# Designing a minibinder against a bacterial putative endonuclease

Target, a putative endonuclease from bacteria: MEHSTKPVLQQWWVYMLKCADSTFYTGVTTDLDRRLAEHNGDRAGKGARYTRARRPVELVWHEAGHDRSSALKREYQLKQLSRNEKRLLCIKG

Starting binder: SMLDERILAEYRRKLDLILRQFREAVRANDEDGAFHFRGQMNEIQLEGVDAAEDRGMSEESADRLEEMIDRYVAIIEREMKAYMGRRAAEAAQ

Computed backbone of the complex, before any changes:
Amino acid sequence: MEHSTKPVLQQWWVYMLKCADSTFYTGVTTDLDRRLAEHNGDRAGKGARYTRARRPVELVWHEAGHDRSSALKREYQLKQLSRNEKRLLCIKG
Amino acid sequence: SMLDERILAEYRRKLDLILRQFREAVRANDEDGAFHFRGQMNEIQLEGVDAAEDRGMSEESADRLEEMIDRYVAIIEREMKAYMGRRAAEAAQ
Repeated sequence: MEHSTKPVLQQWWVYMLKCADSTFYTGVTTDLDRRLAEHNGDRAGKGARYTRARRPVELVWHEAGHDRSSALKREYQLKQLSRNEKRLLCIKG
Repeated sequence: SMLDERILAEYRRKLDLILRQFREAVRANDEDGAFHFRGQMNEIQLEGVDAAEDRGMSEESADRLEEMIDRYVAIIEREMKAYMGRRAAEAAQ
């Protein structure tokens, strides 16, 4: 068996949530469905203090196909966007 | 409490170490390393206060911990922005 990487085992996602106060939260994860459940309190004992204080939160954008390094770089780029730029990013069409 | 002060000290040492490692990566012009350690700081901001509260930290001490974490995050974000700015200027030459 030949492996140069293990994309099945370590796929990373970059994602953005819209919080109840209309602010945005950006993050990275290896399991998007699990992380979303944590942010909304559907899994006990996990969550971000920022999003917990601002529930409900809505997944408004995500991007697959990353390794850890590229996900962190992409997440940094998203954090540099203005609120309006983040809003425009999340509009499809 | 003695538990709360112990937990605060543990986090301060961890945050200091991450910031030192980040700065070492920046000095070495190790962009991937800088993103890696910035990522570790962001993970603490996401989960650190919840983890401390699960260990029995009082609400008052949890607020102090959050403030401490936020100060370290502000430092690393400022230094990352400065570093990436120097990288962009270097690329434009």

All structures and binding effects here are computed predictions, not measurements.

## Around target K73 and other basic residues

Problem: Step 1 changes the binder's F to Y at position 35 and R to Q at position 38. F35 rests against target L72, K73 and Y76, while R38 forms a salt bridge with target E75, touches Y76 and sits near the like-charged K79. Is this variant expected to keep, gain or lose binding?

Solution: It is likely to lose a great deal, and no reliable complex is predicted. The added hydroxyl may fit poorly, or the salt bridge may be missed, but this step cannot separate the two.

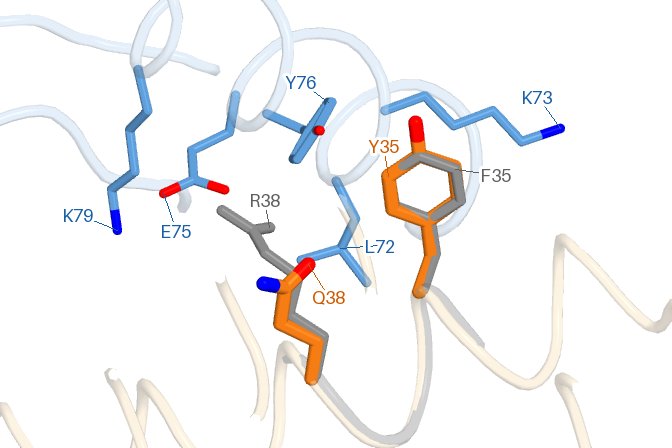
F to Y at position 35 and R to Q at position 38, overlaid on the earlier pose, with old side chains gray, new ones orange and target L72, K73, E75, Y76 and K79 blue. In every panel, a dashed line is a polar contact in that particular model; only those that persist from model to model count as bonds in the text.

Problem: Binder E31, in helix 2, only grazes target K73. Does step 2, E to W at position 31, do anything to binding at all?

Solution: Yes, it greatly weakens predicted binding and leaves the binder's placement uncertain. So light a contact does not explain the loss, though a bulky, uncharged ring may suit the nearby lysine less than an acid does.

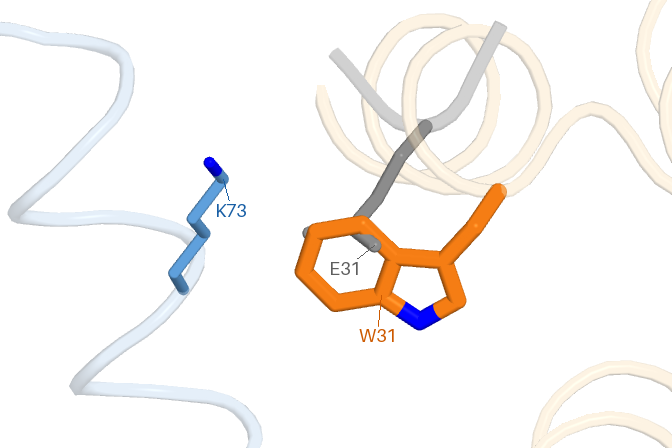
E to W at position 31, beside target K73.

Problem: Step 3 makes E to D at position 31, which brushes target K73, and E to H at position 66, where the helix 3 glutamate lies against target R49 in a salt bridge. Keep or toss?

Solution: Toss; predicted binding worsens sharply, and no convincing pose emerges. Histidine is mostly neutral and probably a poor partner for arginine, although the shorter acid at position 31 could also be responsible.

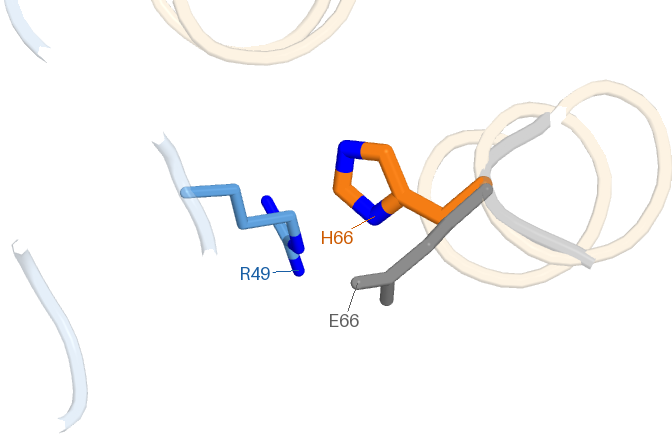
E to H at position 66, overlaid on the earlier pose, with target R49.

Problem: Binder D32 and E43, both in helix 2, form salt bridges with target K73 and R68, respectively. What is the verdict on step 4, D to L at position 32 with E to D at position 43?

Solution: Unfavorable: predicted binding is weaker, so the starting binder remains the best design so far. D43 still pairs with target R68, but L32 merely skims target S69. The missing bridge to K73 is a plausible cause, though neither replacement is tested alone.

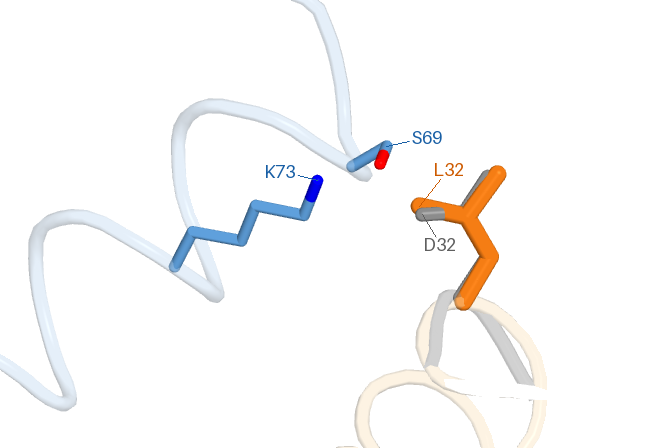
D to L at position 32, with target S69 and K73.

## The target's G45 to A48 loop and the Y76 patch

Problem: Binder D50, in helix 2, forms a salt bridge with target R52. Suppose step 5 changes D to A at position 50. Does this make a poorer binder?

Solution: No, a far better one is predicted, and it becomes the best design so far. A50 makes only faint contact with target G45, K46, G47 and R52, which hardly explains the gain. A smaller side chain in this stretch may let the helix settle differently: binder L46 now meets target R35 and A48, where it previously met Y25.

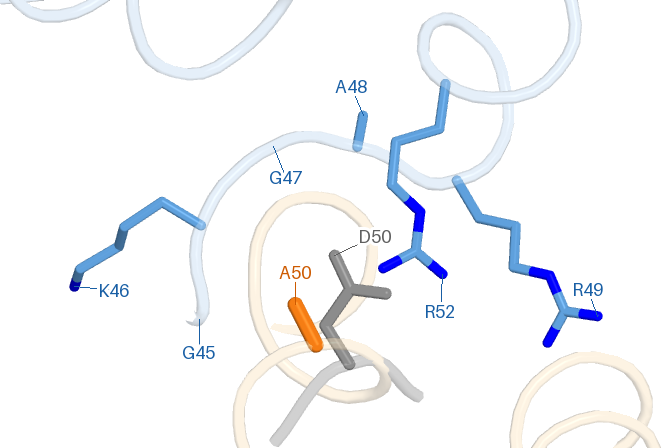
D to A at position 50, with target G45 through R49 and R52.

Problem: With A50 carried forward, step 6 makes L to E at position 46 and D to E at position 54. Binder L46 leans on target R35 and A48, sharing a backbone hydrogen bond with A48, and binder D54 just reaches target G45. Should we expect binding to hold, rise or fall?

Solution: It is likely to fall. E46 gains a salt bridge with target R35, but E54 finds no lasting partner and binder F35 loses its packing against target L72. Nonpolar packing may be worth more than a charge pair at position 46, although the second replacement clouds that reading.

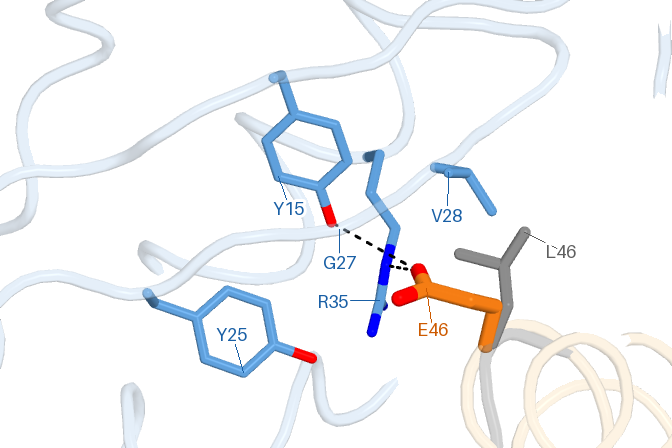
L to E at position 46, with the old binder overlaid on the new pose near target Y15, Y25, G27, V28 and R35.

Problem: Binder F35 covers target L72, K73 and Y76, and binder M80 reaches the same Y76 from helix 3. Does step 7, F to Q at position 35 with M to F at position 80, affect binding at all?

Solution: Yes, modelled binding is much weaker, with no dependable pose. A polar amide probably cannot reproduce the ring's packing, and the new ring at position 80 either fails to compensate or adds to the harm.

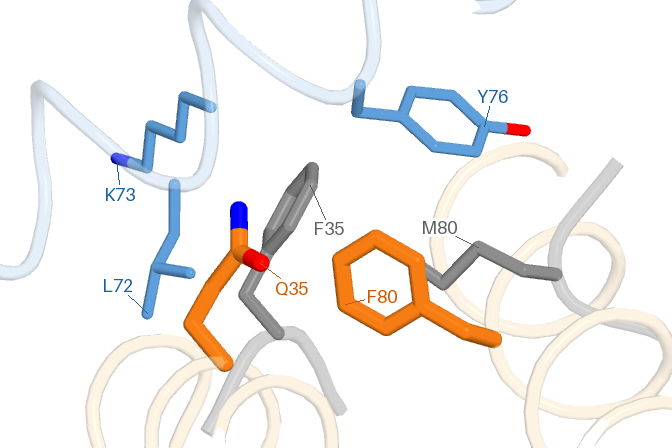
F to Q at position 35 and M to F at position 80, with target L72, K73 and Y76.

Problem: Step 8 combines F to D at position 35, on that same patch, with G to V at position 39, where the glycine lightly contacts target R68 and L72. Is this one to keep or toss?

Solution: Toss; computed binding is far worse, and the binder cannot be placed with confidence. Burying an acid against leucine is generally costly, and valine may crowd a spot where glycine allows close approach. Either could account for the result.

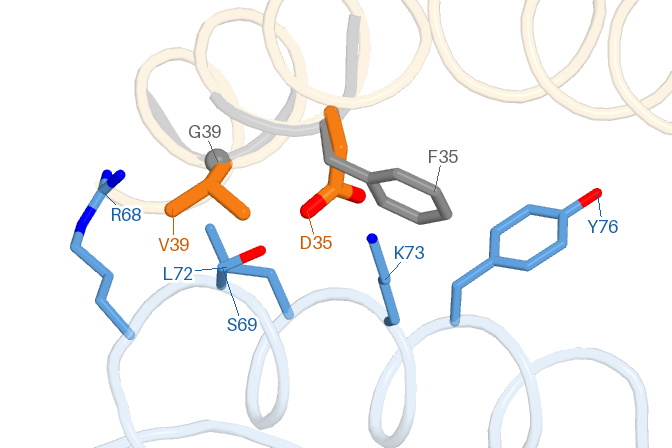
F to D at position 35 and G to V at position 39, overlaid on the earlier pose, with target R68, S69, L72, K73 and Y76.

Problem: Binder E47, in helix 2, sits near the like-charged target E38, and binder D63, in helix 3, forms a salt bridge with target R49. What is the verdict on step 9, E to H at position 47 with D to Y at position 63?

Solution: Indifferent: no real change is predicted, and neither replacement is carried forward. H47 brushes target R35, E38 and K46, while Y63 only grazes target R49. Relieving a repulsion may offset losing an attraction, or both may matter little.

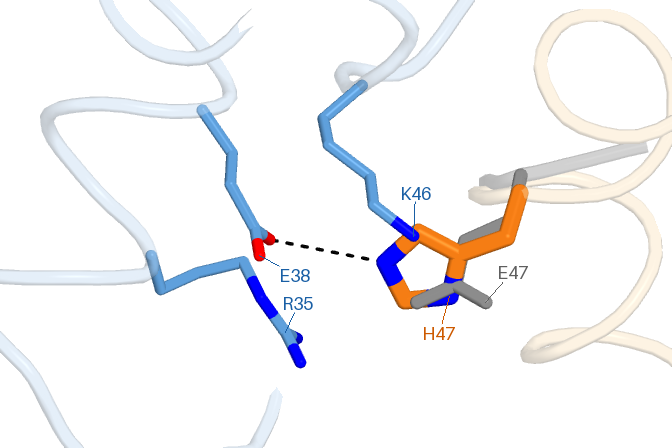
E to H at position 47, with target R35, E38 and K46.

## The target helices bearing L72 and R52

Problem: Suppose step 10 makes only F to W at position 35, where the phenylalanine lies across target L72, K73 and Y76. Would the binder be poorer?

Solution: Yes, it is predicted to be much poorer. W35 meets the same three residues, but the pose moves. Binder E31 loses a salt bridge it had acquired with target K73, H36 its hydrogen bond to target R68, and R38 its packing against target Y76. New contacts from binder N42, L46 and E47 to target L72, W12 and R34, respectively, do not compensate. The larger ring seems to push its neighbors out of register.

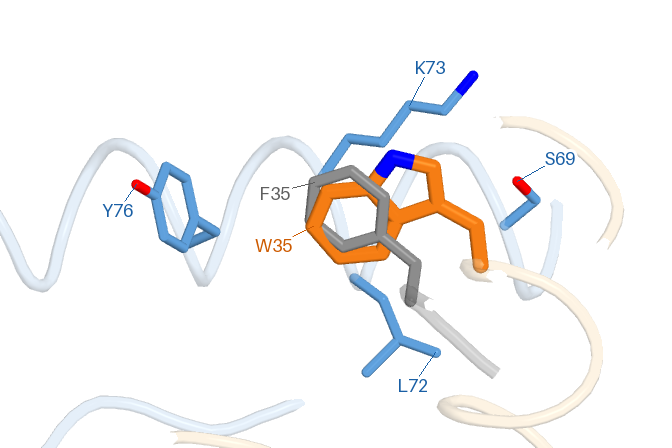
F to W at position 35, with target S69, L72, K73 and Y76.

Problem: Step 11 makes E to R at position 53 and E to K at position 77. Binder E53, in helix 2, currently forms a salt bridge with target R52, and E77, in helix 3, skims target Y76. Is the variant expected to keep, gain or lose binding?

Solution: It is likely to lose heavily, and no trustworthy complex appears. Both replacements turn acids into bases facing a surface rich in arginine and lysine, so repulsion at either site is a reasonable guess.

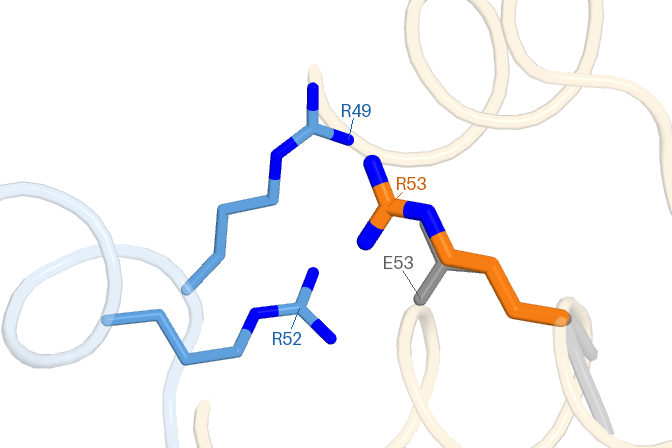
E to R at position 53, overlaid on the earlier pose, with target R49 and R52.

Problem: Step 12 changes F to E at position 35, exchanging the ring that contacts target L72, K73 and Y76 for an acid. Does that do anything to binding?

Solution: Yes, predicted binding drops steeply, and the pose is unresolved. Although target K73 offers a positive charge, this site appears to need nonpolar packing, perhaps along the lysine's hydrocarbon stem.

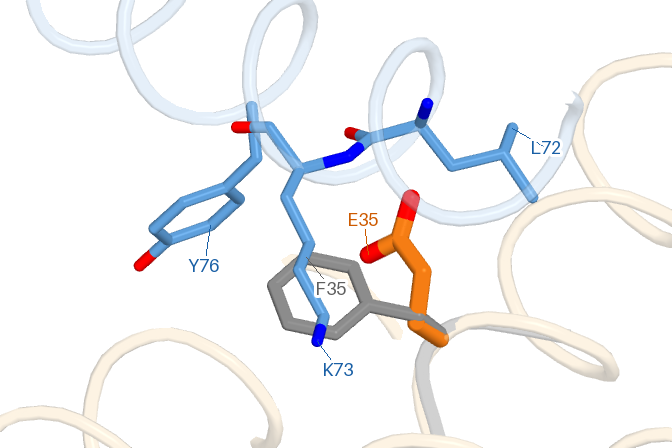
F to E at position 35, overlaid on the earlier pose, with target L72, K73 and Y76.

Problem: Binder E77 has only a glancing contact with target Y76. Step 13 is E to Q at position 77: keep or toss?

Solution: Toss; predicted binding worsens. Q77 just reaches target K79. The direct contacts say little, but glutamine keeps the size while removing the charge, which suggests a longer-range attraction between the acid and that lysine.

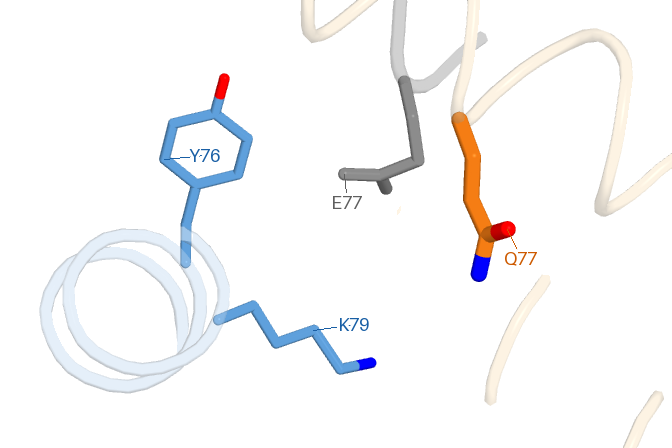
E to Q at position 77, with target Y76 and K79.

Problem: Step 14 makes F to I at position 35, putting a branched side chain where the ring meets target L72, K73 and Y76. What is the binding verdict?

Solution: Unfavorable: computed binding is far weaker, with no well-defined pose. Hydrophobicity alone is apparently insufficient. Taken with the tryptophan result, this suggests that the patch selects for both the size and the flat shape of phenylalanine.

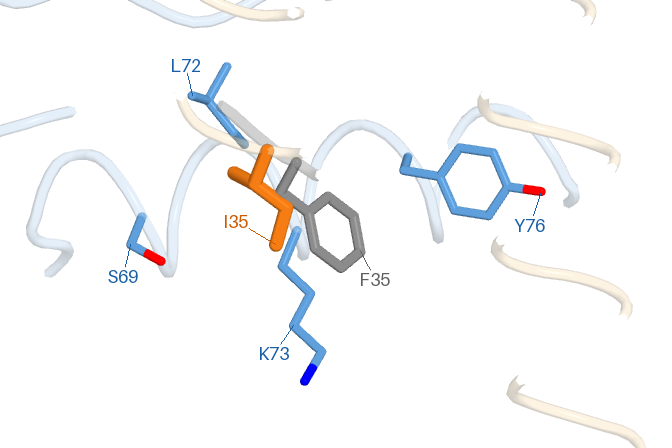
F to I at position 35, with target S69, L72, K73 and Y76.

## Around target H39, R49 and R68

Problem: Binder L46 rests on target R35 and A48, while binder E67, in helix 3, has no consistent target partner. Suppose step 15 makes L to F at position 46 and E to D at position 67. Would binding suffer?

Solution: No, it is predicted to improve, and both replacements join A50 in the best design so far. F46 spreads across target R35, E38, H39, G47 and A48. Binder D67 and D70 gain salt bridges with target R49, and binder E66 gains one with target R52. Meanwhile, binder E31, E53 and D63 lose theirs with target K73, R52 and R49, respectively. The broader packing, the regrouped acids or both may explain the gain.

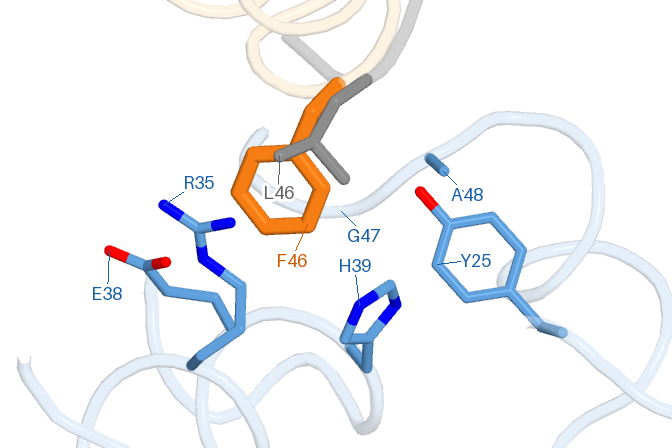
L to F at position 46, with target Y25, R35, E38, H39, G47 and A48.

Problem: Step 16 makes V to A at position 49 and A to D at position 50. At this point binder V49 makes no persistent target contact, and A50 sits against target G45. Should we expect binding to hold, rise or fall?

Solution: It is likely to rise, and this becomes the best design so far. Binder A49 and E53 now nestle against target K46, and binder D63 regains its bridge to target R49. D50 contacts target G45 and hydrogen bonds to the K46 backbone. The aspartate removed in step 5 thus returns in a different role, suggesting that its value depends on its neighbors. Its share of the gain cannot be separated from that of A49.

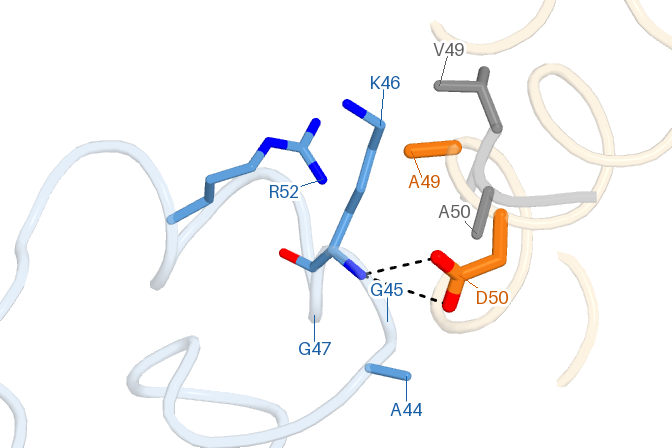
V to A at position 49 and A to D at position 50, with target A44, G45, K46, G47 and R52.

Problem: Binder R38 pairs with target E75 and lies against Y76, close to the positive K79, while binder E53 touches target K46. Does step 17, R to E at position 38 with E to W at position 53, change binding at all?

Solution: Yes, it weakens predicted binding. E38 has no stable contact, and W53 lies against target G45. Binder A49 leaves target K46, D50 trades its earlier loop contacts for packing and a salt bridge with that lysine, and binder E77 pairs with target K79. The new charge pairs may be worth less than the lost arginine contacts and loop fit.

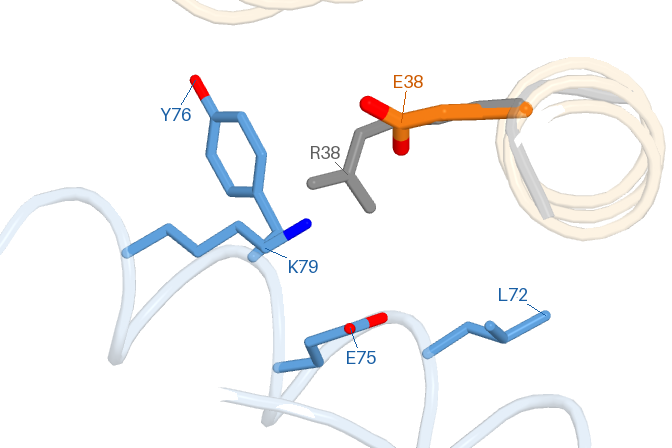
R to E at position 38, with target L72, E75, Y76 and K79.

Problem: Binder H36 hydrogen bonds to target R68, and binder D67 forms a salt bridge with target R49. Step 18 is H to F at position 36 with D to E at position 67: keep or toss?

Solution: Toss; modelled binding is far worse. F36 lies against target R68 without the hydrogen bond, and E67 scarcely reaches target R49. Salt bridges also vanish between binder E43 and target R68, and between binder D63 and E66 and target R49. Both polar networks seem disturbed, so neither replacement can take sole blame.

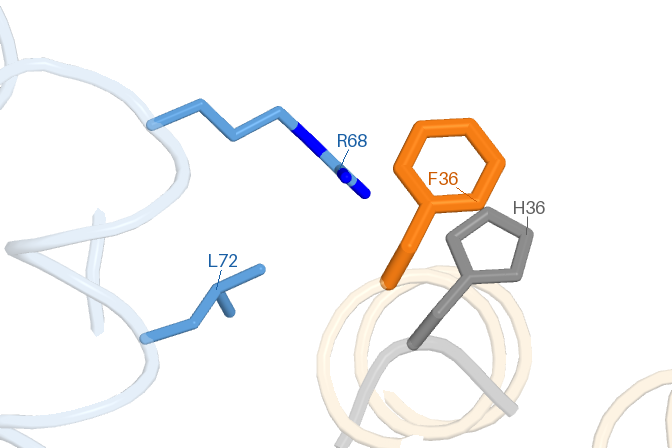
H to F at position 36, with target R68 and L72.

Problem: Binder F46 contacts target R35, E38, H39, G47 and A48. What is the verdict on step 19, F to E at position 46?

Solution: Unfavorable: much weaker binding is predicted. E46 keeps only target R35, through packing and a salt bridge. Binder A49 loses target K46, and D50 gives up target G45 and the backbone hydrogen bond to pair with the K46 side chain. As step 6 hints, a charge pair seems a poor substitute for broad packing here.

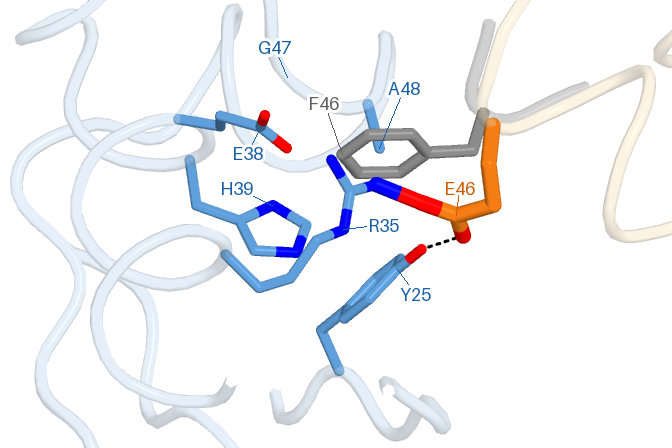
F to E at position 46, with target Y25, R35, E38, H39, G47 and A48.

## The whole interface

The best design overall comes from step 16: SMLDERILAEYRRKLDLILRQFREAVRANDEDGAFHFRGQMNEIQFEGADAAEDRGMSEESADRLEDMIDRYVAIIEREMKAYMGRRAAEAAQ

It is predicted to bind far better than the starting binder, with a confidently modelled interface. It carries L to F at position 46, V to A at position 49 and E to D at position 67, while position 50 is back to its original aspartate.

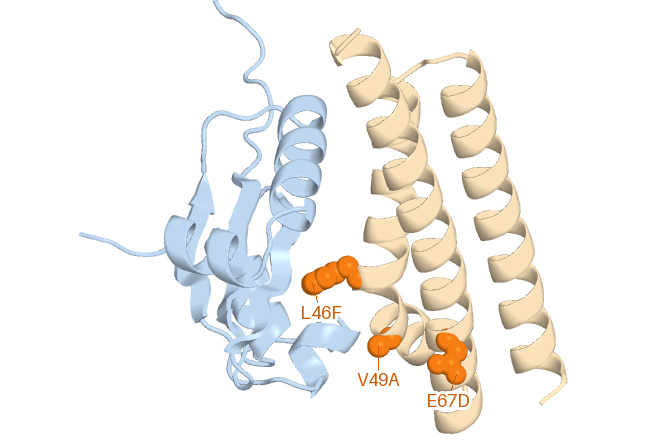
The final complex, with the target pale blue, the binder pale orange and the side chains that differ from the start as orange spheres.

The predictions favor two phenylalanine anchors on binder helix 2. F35 covers target L72, K73 and Y76, with binder M80 and M84 also meeting that tyrosine. Tryptophan, isoleucine and glutamate each fare badly at position 35, as do tyrosine, glutamine and aspartate in paired replacements. F46 spans target R35, E38, H39 and the adjacent loop. Beside it, a small A49 together with a hydrogen-bonding D50 suits target G45 and K46.

Around these anchors, the favored binder is largely acidic: D32 faces target K73, E43 joins the hydrogen-bonding H36 at target R68, and D63, E66, D67 and D70 surround target R49. Binder R38 supplies a positive charge for target E75.

The predictions argue against resizing F35, putting an acid at either anchor, or disrupting the polar networks around the target's arginines. They also favor keeping the binder's peripheral glutamates, E31 and E77, even though their direct contacts can look slight.